The target is a nucleotidyltransferase domain-containing protein from Microbacteriaceae, possibly a single domain of it, and the binder is a nanobody (VHH).

Target: MQLQHPFRTITPTIDGDVLRVLARSDSWFTVARIRSLAGSGSPEGIRRVLRRLAEQGVVDTQSAGKAVLHKLNRDHLAAPAILELARLDRELHDRIRASLAAFRVAPLFAVLFGSGARLSMRLDSDLDLLLVRDRPASDEWSDDVSELARRIHRWTGNDPRIIEYGRDDIRGAAAEEPLLESIADEGIVLTGSAARFRKEVAGT

Starting design: QVQLVESGGGLVQAGGSLRLSCAASGFTLRNKEVYWYRQAPGKEREWVAAIGPLGRLREYADSVKGRFTISRDNAKNTVYLQMNSLKPEDTAVYYCYVQYYRGYWGQGTQVTVSA

A model of the two together, with the target as the first chain:
Amino acid sequence: MQLQHPFRTITPTIDGDVLRVLARSDSWFTVARIRSLAGSGSPEGIRRVLRRLAEQGVVDTQSAGKAVLHKLNRDHLAAPAILELARLDRELHDRIRASLAAFRVAPLFAVLFGSGARLSMRLDSDLDLLLVRDRPASDEWSDDVSELARRIHRWTGNDPRIIEYGRDDIRGAAAEEPLLESIADEGIVLTGSAARFRKEVAGT
Amino acid sequence: QVQLVESGGGLVQAGGSLRLSCAASGFTLRNKEVYWYRQAPGKEREWVAAIGPLGRLREYADSVKGRFTISRDNAKNTVYLQMNSLKPEDTAVYYCYVQYYRGYWGQGTQVTVSA
């Protein structure tokens, strides 16, 4: 799946990209604003989608001078499902956090990175995760990491790429591994503090 | 295909030494923590040693501290376990392990320490 295009999991059409924009905020949108936020589609293509959705009552339409404004009808029977599909990236984060909280030995840091964090995934993209152990290695840690990897694959259809560091190994490691600087800059911290993670990898 | 292959096991007298190797093929060990495990007959598999991605952090089970040394050579895509002052209690099959997109185990290498 592509986390920035959650509706493409089900349908390849632009309808999903329009619905995602409308679902992210309880706001009125112009076609131009929808196109800017969707990052794809012609103005006419987007108007056609909005017309189809309005005909089914999913989208409310309002005139404001020469502008035509559009908003998700949150009272529609389909709206709860649309809102859930629009939030699959947050659902993934919540499931990873819940799994990490169930670890027998909790990590010091867990950081989602790469195209999944930048929201620039392709269909064949990995889901990249950094885990930092707070304790020495153990059977429990290795088994819990392996189970998390298995769950992520089941949840997303993407291959999880999990990188592991010990606490003392991560300190100042950005000097030797430039990837860690990118992770500190662009990563989504799921466990621990982003500020503390940045300080640890920099050695400050 | 992704593989881990252990080698260097054998029969040795108590007090002797062996050096185990874990060679990876189909992927790189760079940026990966690598683990050694062992399993004695009739016992559960137990963790022995770990080496961090940069080779700075080296961790050992209490039963092997001061006798075993883990090291890595990323250019050869290989991790080593130097086992000194071997005891009959060290008799086991030794496995290397890496978490990548799933857990990968080697086939194991037998170490037998005779009295």
């Amino acid at each position: 799946m592509q986390l920035q295009h959650p509706f493409r999991t089900i349908t390849p059409t632009i309808d999903g990209d329009v619905l995602r924009v409308l679902a992210r905020s309880d706001s009125w949108f112009t076609v131009a604003r929808i196109r800017s936020l969707a990052g794809s589609g012609s103005p006419e293509g987007i108007r056609r989608v909005l017309r189809r959705l309005a005909e089914q009552g999913v989208v409310d339409t309002q005139s404001a001078g020469k502008a035509v404004l559009h908003k998700l009808n949150r009272d529609h029977l389909a709206a709860p499902a649309i809102l859930e599909l629009a939030r699959l990236d947050r659902e993934l984060h919540d499931r990873i956090r819940a799994s990490l909280a169930a670890f027998r030995v909790a990590p010091l840091f867990a950081v989602l990175f790469g195209s999944g964090a930048r929201l620039s995934m392709r269909l064949d993209s990995d889901l990249d995760l950094l885990l930092v152990r707070d304790r020495p290695a153990s059977d429990e840690w290795s088994d819990d990491v392996s189970e998390l990897a298995r769950r992520i694959h089941r949840w997303t259809g993407n291959d999880p790429r999990i990188i592991e560091y010990g606490r003392d190994d991560i300190r100042g490691a950005a000097a030797e591994e430039p990837l860690l600087e990118s992770i500190a800059d662009e990563g989504i911290v799921l466990t621990g503090s982003a500020a503390r993670f940045r300080k640890e990898v920099a050695g400050t | 295909q992704v593989q881990l292959v252990e080698s260097g096991g054998g029969l040795v007298q108590a007090g002797g030494s062996l050096r185990l190797s874990c060679a990876a093929s189909g992927f790189t060990l760079r940026n990966k923590e690598v683990y050694w495990y062992r399993q004695a007959p009739g016992k559960e598999r137990e963790w022995v040693a770990a080496i961090g991605p940069l080779g700075r952090l080296r961790e050992y089970a209490d039963s092997v501290k001061g006798r075993f040394t883990i090291s890595r050579d990323n250019a050869k895509n290989t991790v080593y376990l130097q086992m000194n002052s071997l005891k009959p209690e060290d008799t086991a099959v030794y496995y290397c392990y890496v978490q990548y997109y799933r857990g990968y185990w080697g086939q194991g290498t037998q170490v037998t320490v005779s009295a």

All structures and binding effects described here are computed, not measured, and may be mistaken. Numbering is sequential along each chain and follows no antibody scheme. Residues up to 115 named below are the binder's, and higher numbers are the target's.

The starting design sits on a largely acidic surface of helices, strands and loops. In CDR1, R30 pairs with target E177, E33 pairs with R133, and Y35 hydrogen-bonds to E164. CDR2 lies along target Y165, D169 and A173, with salt bridges from R56 to E176 and from E59 to R133. Framework residues Y37 and W47 cover the target between A137 and S142, while CDR3 rests against S142, V145 and P160.

## Variant 1

In the modelling, G52→N + P53→N + Y101→M appears to compromise binding. In the starting design, G52 grazes target D169, P53 lies against Y165, and Y101 against P160. The variant cannot be placed reliably on the target. Reshaping CDR2 or losing the aromatic ring could each be responsible, and the starting design remains the working design.

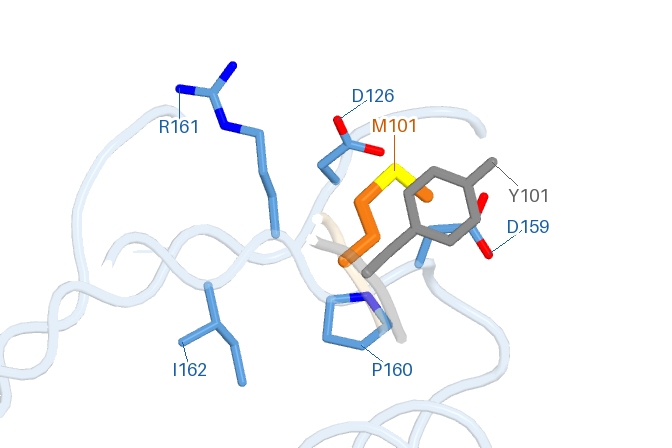
Y101→M near target D159, P160 and R161, with the variant laid onto the earlier pose, the old side chain in gray, the new in orange and target residues in blue. Only one of the repeated predictions is pictured each time, with dashes for its possible hydrogen bonds; only those that persist from model to model count as bonds in the text.

## Variant 2

Following N31→H + Y35→R + L54→K, the binder is predicted to hold the target less tightly. N31 is only marginally involved, but Y35 hydrogen-bonds to target E164 and L54 nestles among Y165, A173 and E176. No dependable complex emerges. Positive charge may be a poor exchange for that packing even on an acidic surface, though the substitutions are not separated. None is kept.

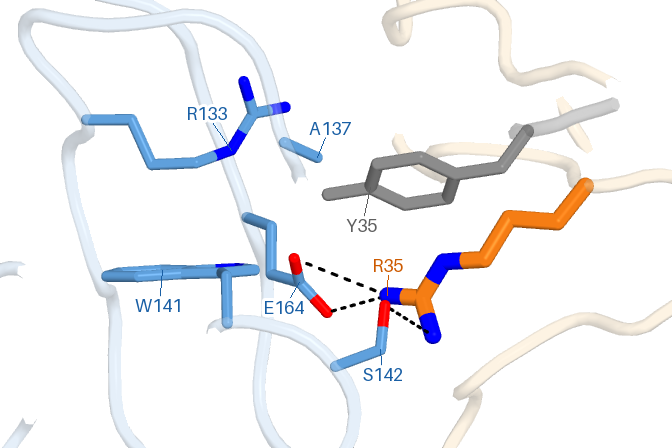
Y35→R among target R133, A137, W141, S142 and E164.

## Variant 3

With G52→L + R56→F + E59→D, modelled binding is looser. The set adds bulk beside target D169, removes the charge that pairs with E176, and shortens the acid that reaches R133. Any of these might account for the uncertain placement, and all are dropped.

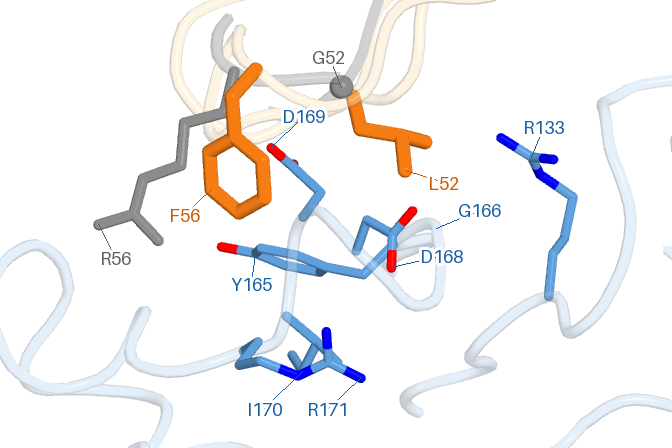
R56→F and G52→L, laid onto the earlier pose, near target Y165, D169 and R171.

## Variant 4

Upon L57→S, the complex is expected to form about as readily as before. Serine gives up the leucine's packing against target G166 and D169 but keeps the main-chain hydrogen bond to D169. Nearby, P53 and L54 gain contacts with D169 and N31 bonds to Y165, while L54 leaves Y165 and E176. These shifts seem to cancel, and the working design retains L57.

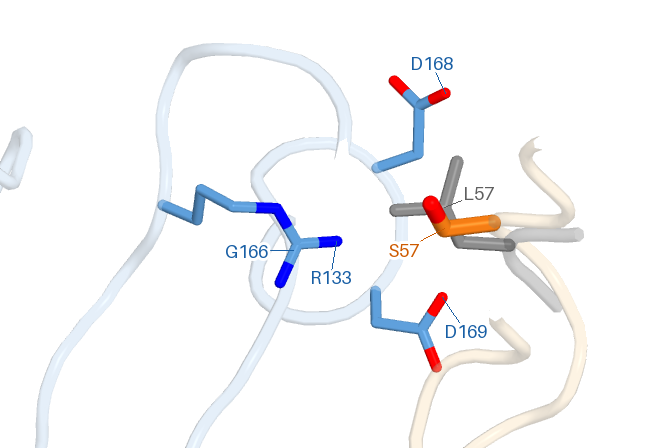
L57→S beside target R133, G166, D168 and D169.

## Variant 5

R30→K + P53→L + R56→Y appears, by prediction, to weaken binding. The arginines form salt bridges with target E177 and E176, respectively, and the proline meets Y165. Lysine preserves the charge at 30, but tyrosine removes it at 56 and leucine relaxes the loop at 53. With no trustworthy pose, the cause stays unassigned and the set is discarded.

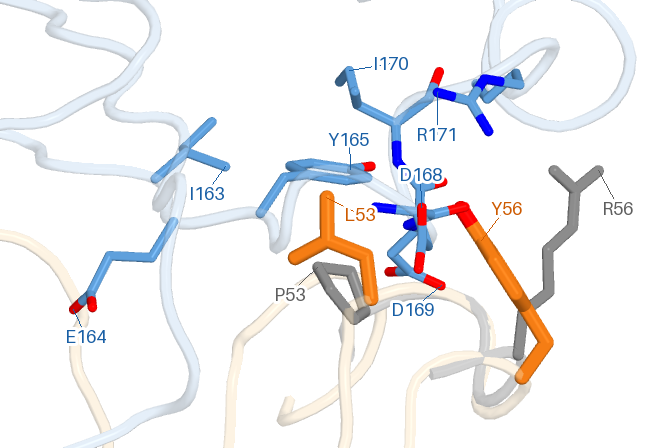
R56→Y and P53→L, laid onto the earlier pose, near target E164, Y165, D169 and R171.

## Variant 6

Following L57→F, the binder is expected to bind less tightly, and its position on the target becomes uncertain. Since leucine and serine are both accommodated beside target G166 and D169, the likeliest reading is that a rigid aromatic ring is too large here. Phenylalanine is not adopted.

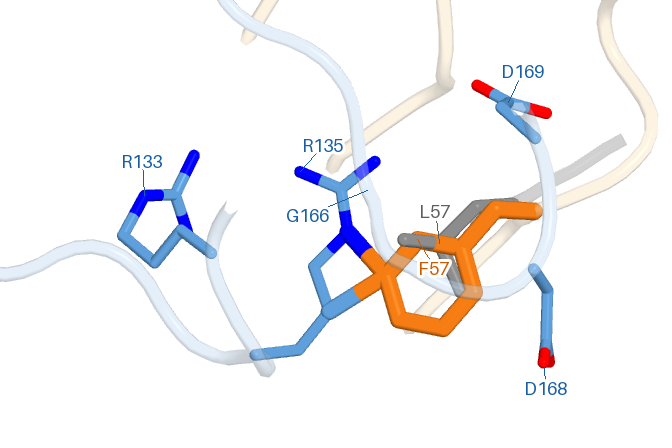
L57→F among target R133, R135, G166 and D169.

## Variant 7

For L54→H + R56→I + Y100→L, the prediction is looser binding. Y100 only brushes target P160, R161 and I162, whereas L54 covers Y165 and A173 and R56 pairs with E176. The CDR2 changes are therefore the more plausible cause, but the variant yields no reliable structure to examine. It is set aside.

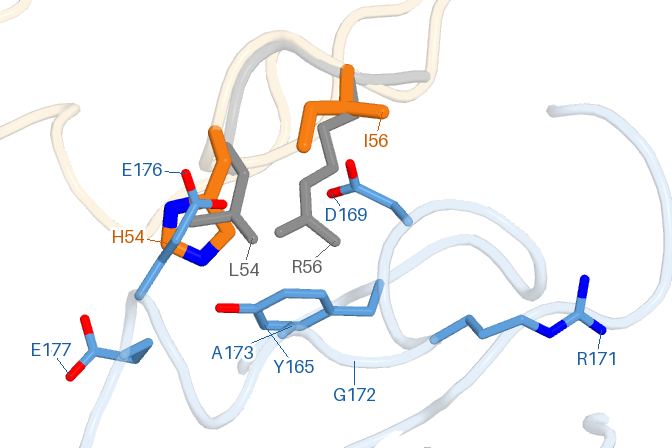
L54→H and R56→I, laid onto the earlier pose, near target Y165, A173 and E176.

## Variant 8

Upon R56→F alone, the modelled complex forms less readily and has no well-defined arrangement. Phenylalanine can replace neither the salt bridge to target E176 nor the side-chain hydrogen bond to the R171 backbone. Bulk without these polar groups seems insufficient, and R56 stays.

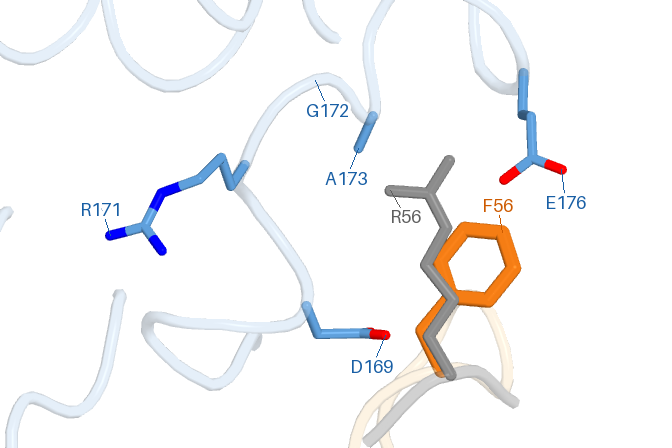
R56→F, laid onto the earlier pose, near target D169, R171, A173 and E176.

## Variant 9

In the calculations, R56→E appears to impair binding, again leaving the placement unresolved. Glutamate would bring negative charge toward target E176 and D169, and it cannot donate a hydrogen bond to a backbone carbonyl. Together with the phenylalanine result, this suggests a need for a positively charged donor. Arginine is retained.

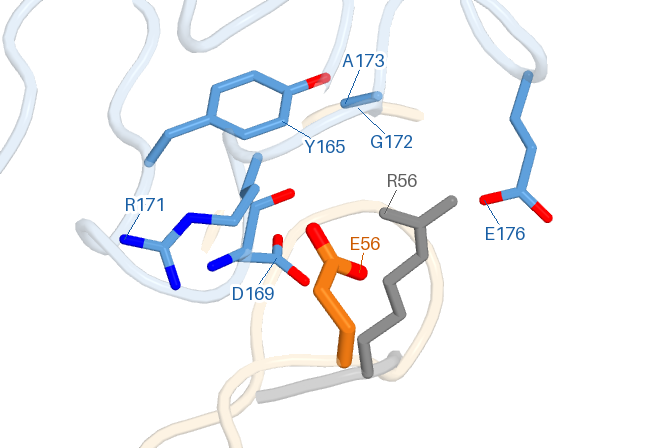
R56→E, laid onto the earlier pose, near target D169, R171 and E176.

## Variant 10

Following N31→R, the binder is predicted to bind more tightly. The asparagine lies at the fringe of target I163, Y165 and E177. The longer arginine reaches L179 and forms a salt bridge with E177, the acid that R30 also engages in the starting design. Turning a marginal position into a charge pair probably explains the gain, and R31 enters the working design.

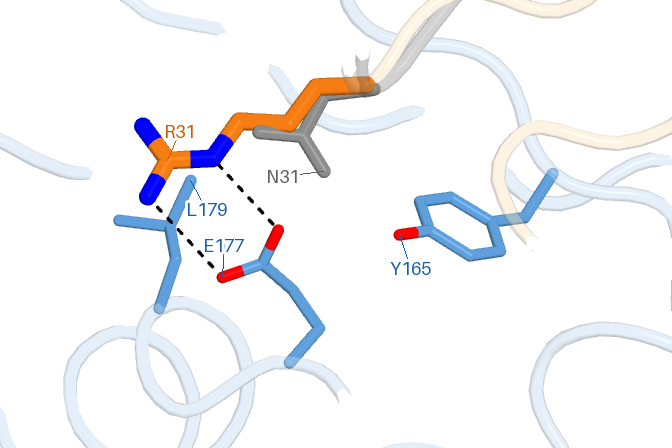
N31→R beside target Y165, E177 and L179.

## Variant 11

With E59→D, computed binding is much looser. E59 pairs with target R133, rests against P136 and hydrogen-bonds to the A137 backbone. Aspartate has the same charge but is one methylene shorter, and may struggle to reach these partners in the present setting. No credible pose is available to confirm this, and the working design keeps E59.

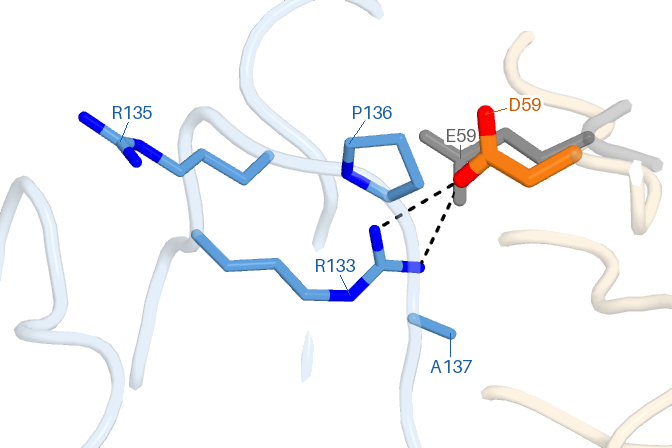
E59→D near target R133, R135, P136 and A137.

## Variant 12

Upon Y35→T, the complex is predicted to form far less readily, without a settled orientation. Tyrosine lies against target A137 and extends its hydroxyl to E164. Threonine also carries a hydroxyl but is probably too short to span the gap or fill the space left by the ring. Y35 is preserved.

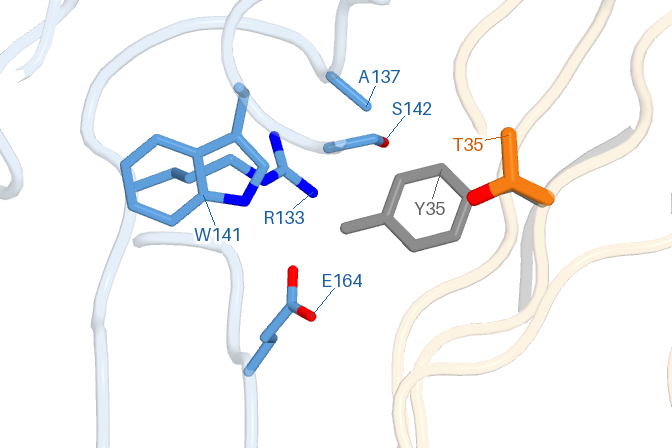
Y35→T among target R133, A137, S142 and E164.

## Variant 13

In the modelling, L57→S + E59→D + Q99→L appears to boost binding greatly. Q99 touches only target V145, whereas L99 fits into a hydrophobic patch of V145, A149 and I162. S57 keeps its main-chain bond to D169 and adds further hydrogen bonds to that residue. D59 maintains the R133 salt bridge and the A137 backbone bond, and now also presses against A137. Elsewhere, Y35 moves from A137 to S142, W47 reaches D139, and R31 comes near the like-charged R161.

Individually, L57→S is neutral in the starting design and E59→D is strongly unfavorable in the R31 design, so aspartate's effect evidently depends on context. The new hydrophobic packing is an appealing explanation, but Q99→L is not tested alone and the gain belongs to the set. All three substitutions are carried forward.

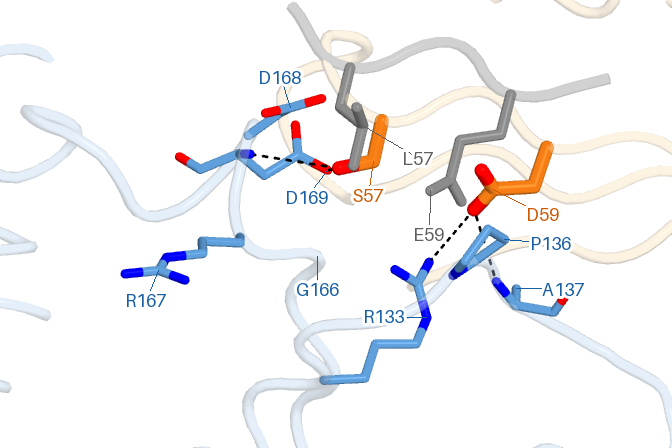
L57→S and E59→D near target R133, P136, A137 and D169.

## Variant 14

Following E33→A, the binder is expected to bind more tightly. E33 pairs with target R133 but also sits close to the like-charged E164. Alanine still touches E164 while giving up both the salt bridge and the repulsion. S57 now hydrogen-bonds to R133 in place of its added bonds to D169, and L54 loses contact with D169. Relief of repulsion or crowding seems to outweigh the lost ion pair, and A33 joins the working design.

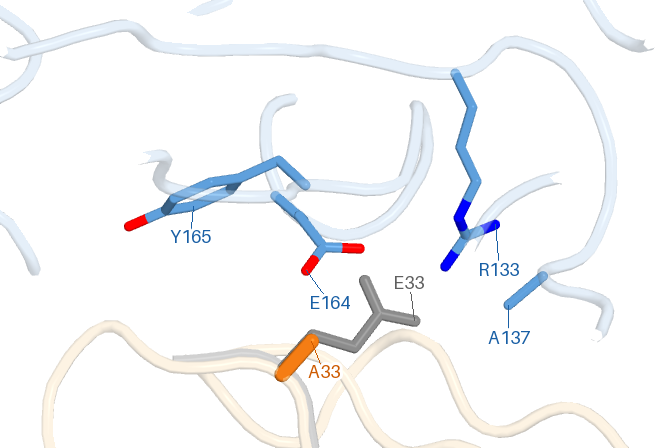
E33→A beside target R133, A137, E164 and Y165.

## Variant 15

With L29→I, predicted binding is about level with the working design. Neither side chain engages the target consistently, so little effect is expected from this conservative CDR1 exchange. Y37 loses its contact with target D139 at no evident cost. L29 remains.

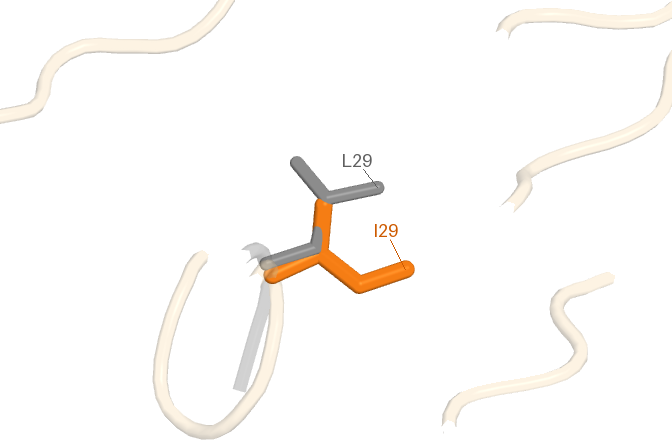
L29→I, with no target residue close enough to be drawn.

## Variant 16

Upon R56→H + S57→P + Y97→G, the computed complex forms far less readily and cannot be positioned with any certainty. By now R56 lies along target D168, D169 and A173 as well as pairing with E176, S57 bonds to R133 and D169, and Y97 bonds to S146. Histidine is shorter and mostly uncharged, proline lacks both the hydroxyl and the backbone NH, and glycine has no side chain. Each could contribute, and none is kept.

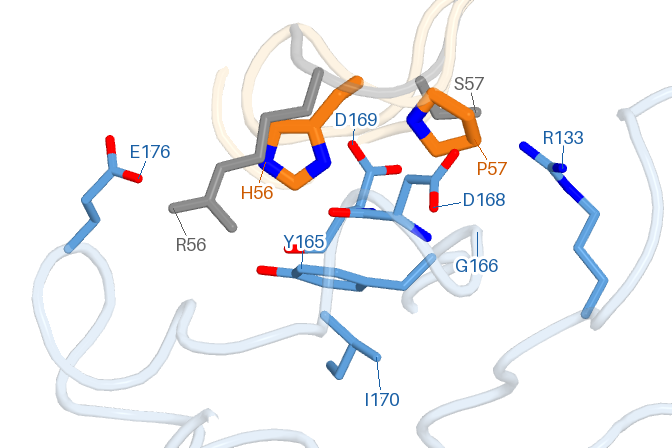
R56→H and S57→P, laid onto the earlier pose, near target R133, D168, D169 and E176.

## Variant 17

A33→N appears, by prediction, to compromise binding. Asparagine keeps the contact with target E164 and hydrogen-bonds to R133, while S57 switches from R133 back to D169. Y37 leaves D139, to which W47 gains a main-chain bond. Because even a neutral amide fares worse than alanine, charge alone is unlikely to explain this position. A small side chain may fit better and leave R133 available to S57. A33 is retained.

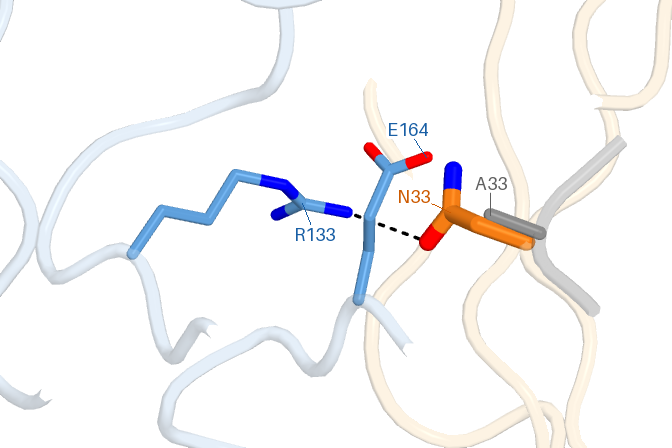
A33→N beside target R133 and E164.

## Variant 18

Following G103→S, the binder is predicted to bind about as tightly as the working design. Glycine makes no lasting contact, whereas serine hydrogen-bonds to target S146. Such a bond may gain little over the bonds to water that it replaces. The substitution is not adopted.

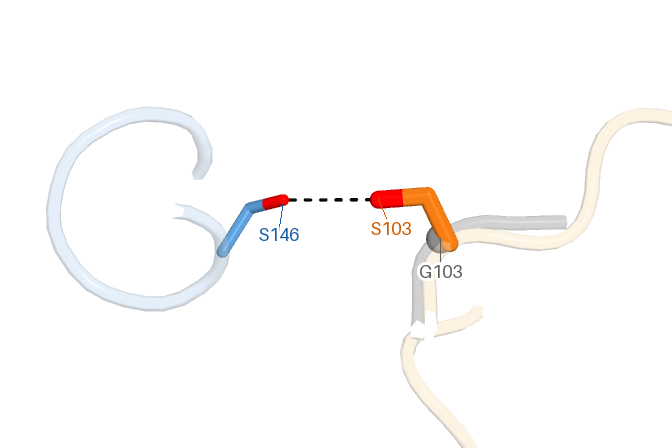
G103→S beside target S146.

## Final design and target preferences

The best design is variant 14, which carries N31→R + E33→A + L57→S + E59→D + Q99→L. It is predicted to bind far better than the starting design, with a confidently modelled interface.

Final design: QVQLVESGGGLVQAGGSLRLSCAASGFTLRRKAVYWYRQAPGKEREWVAAIGPLGRSRDYADSVKGRFTISRDNAKNTVYLQMNSLKPEDTAVYYCYVLYYRGYWGQGTQVTVSA

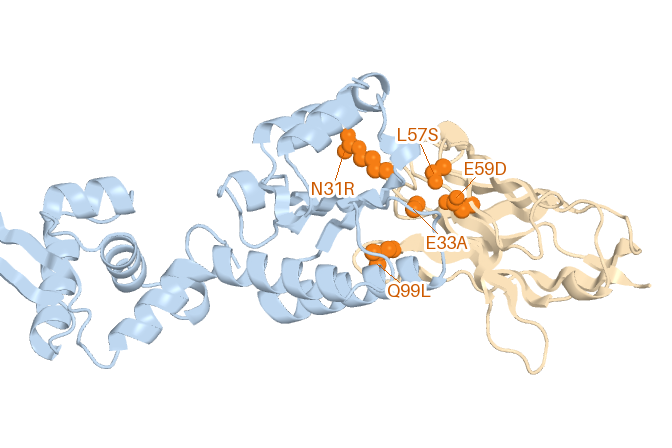
The final complex, with the target in pale blue, the binder in pale orange and side chains that differ from the start as orange spheres.

The predictions favor long, positively charged side chains facing the target's acidic edge: R56 at E176 and R31, alongside R30, at E177. Around target R133 and E164, they favor a tyrosine at 35 that can reach E164 and a small nonpolar residue at 33. L99 against target V145, A149 and I162 is favored together with S57 and D59, and these are best treated as a set. Y37, W47, P53, L54, Y97 and Y101 complete the modelled interface, although their individual contributions are not isolated.

The predictions disfavor phenylalanine or glutamate at 56, an aromatic ring at 57, threonine at 35, glutamate or asparagine at 33, and shortening E59 without the accompanying substitutions. Added polar contacts do not suffice in themselves, as the hydrogen bonds from N33 and S103 bring no predicted gain.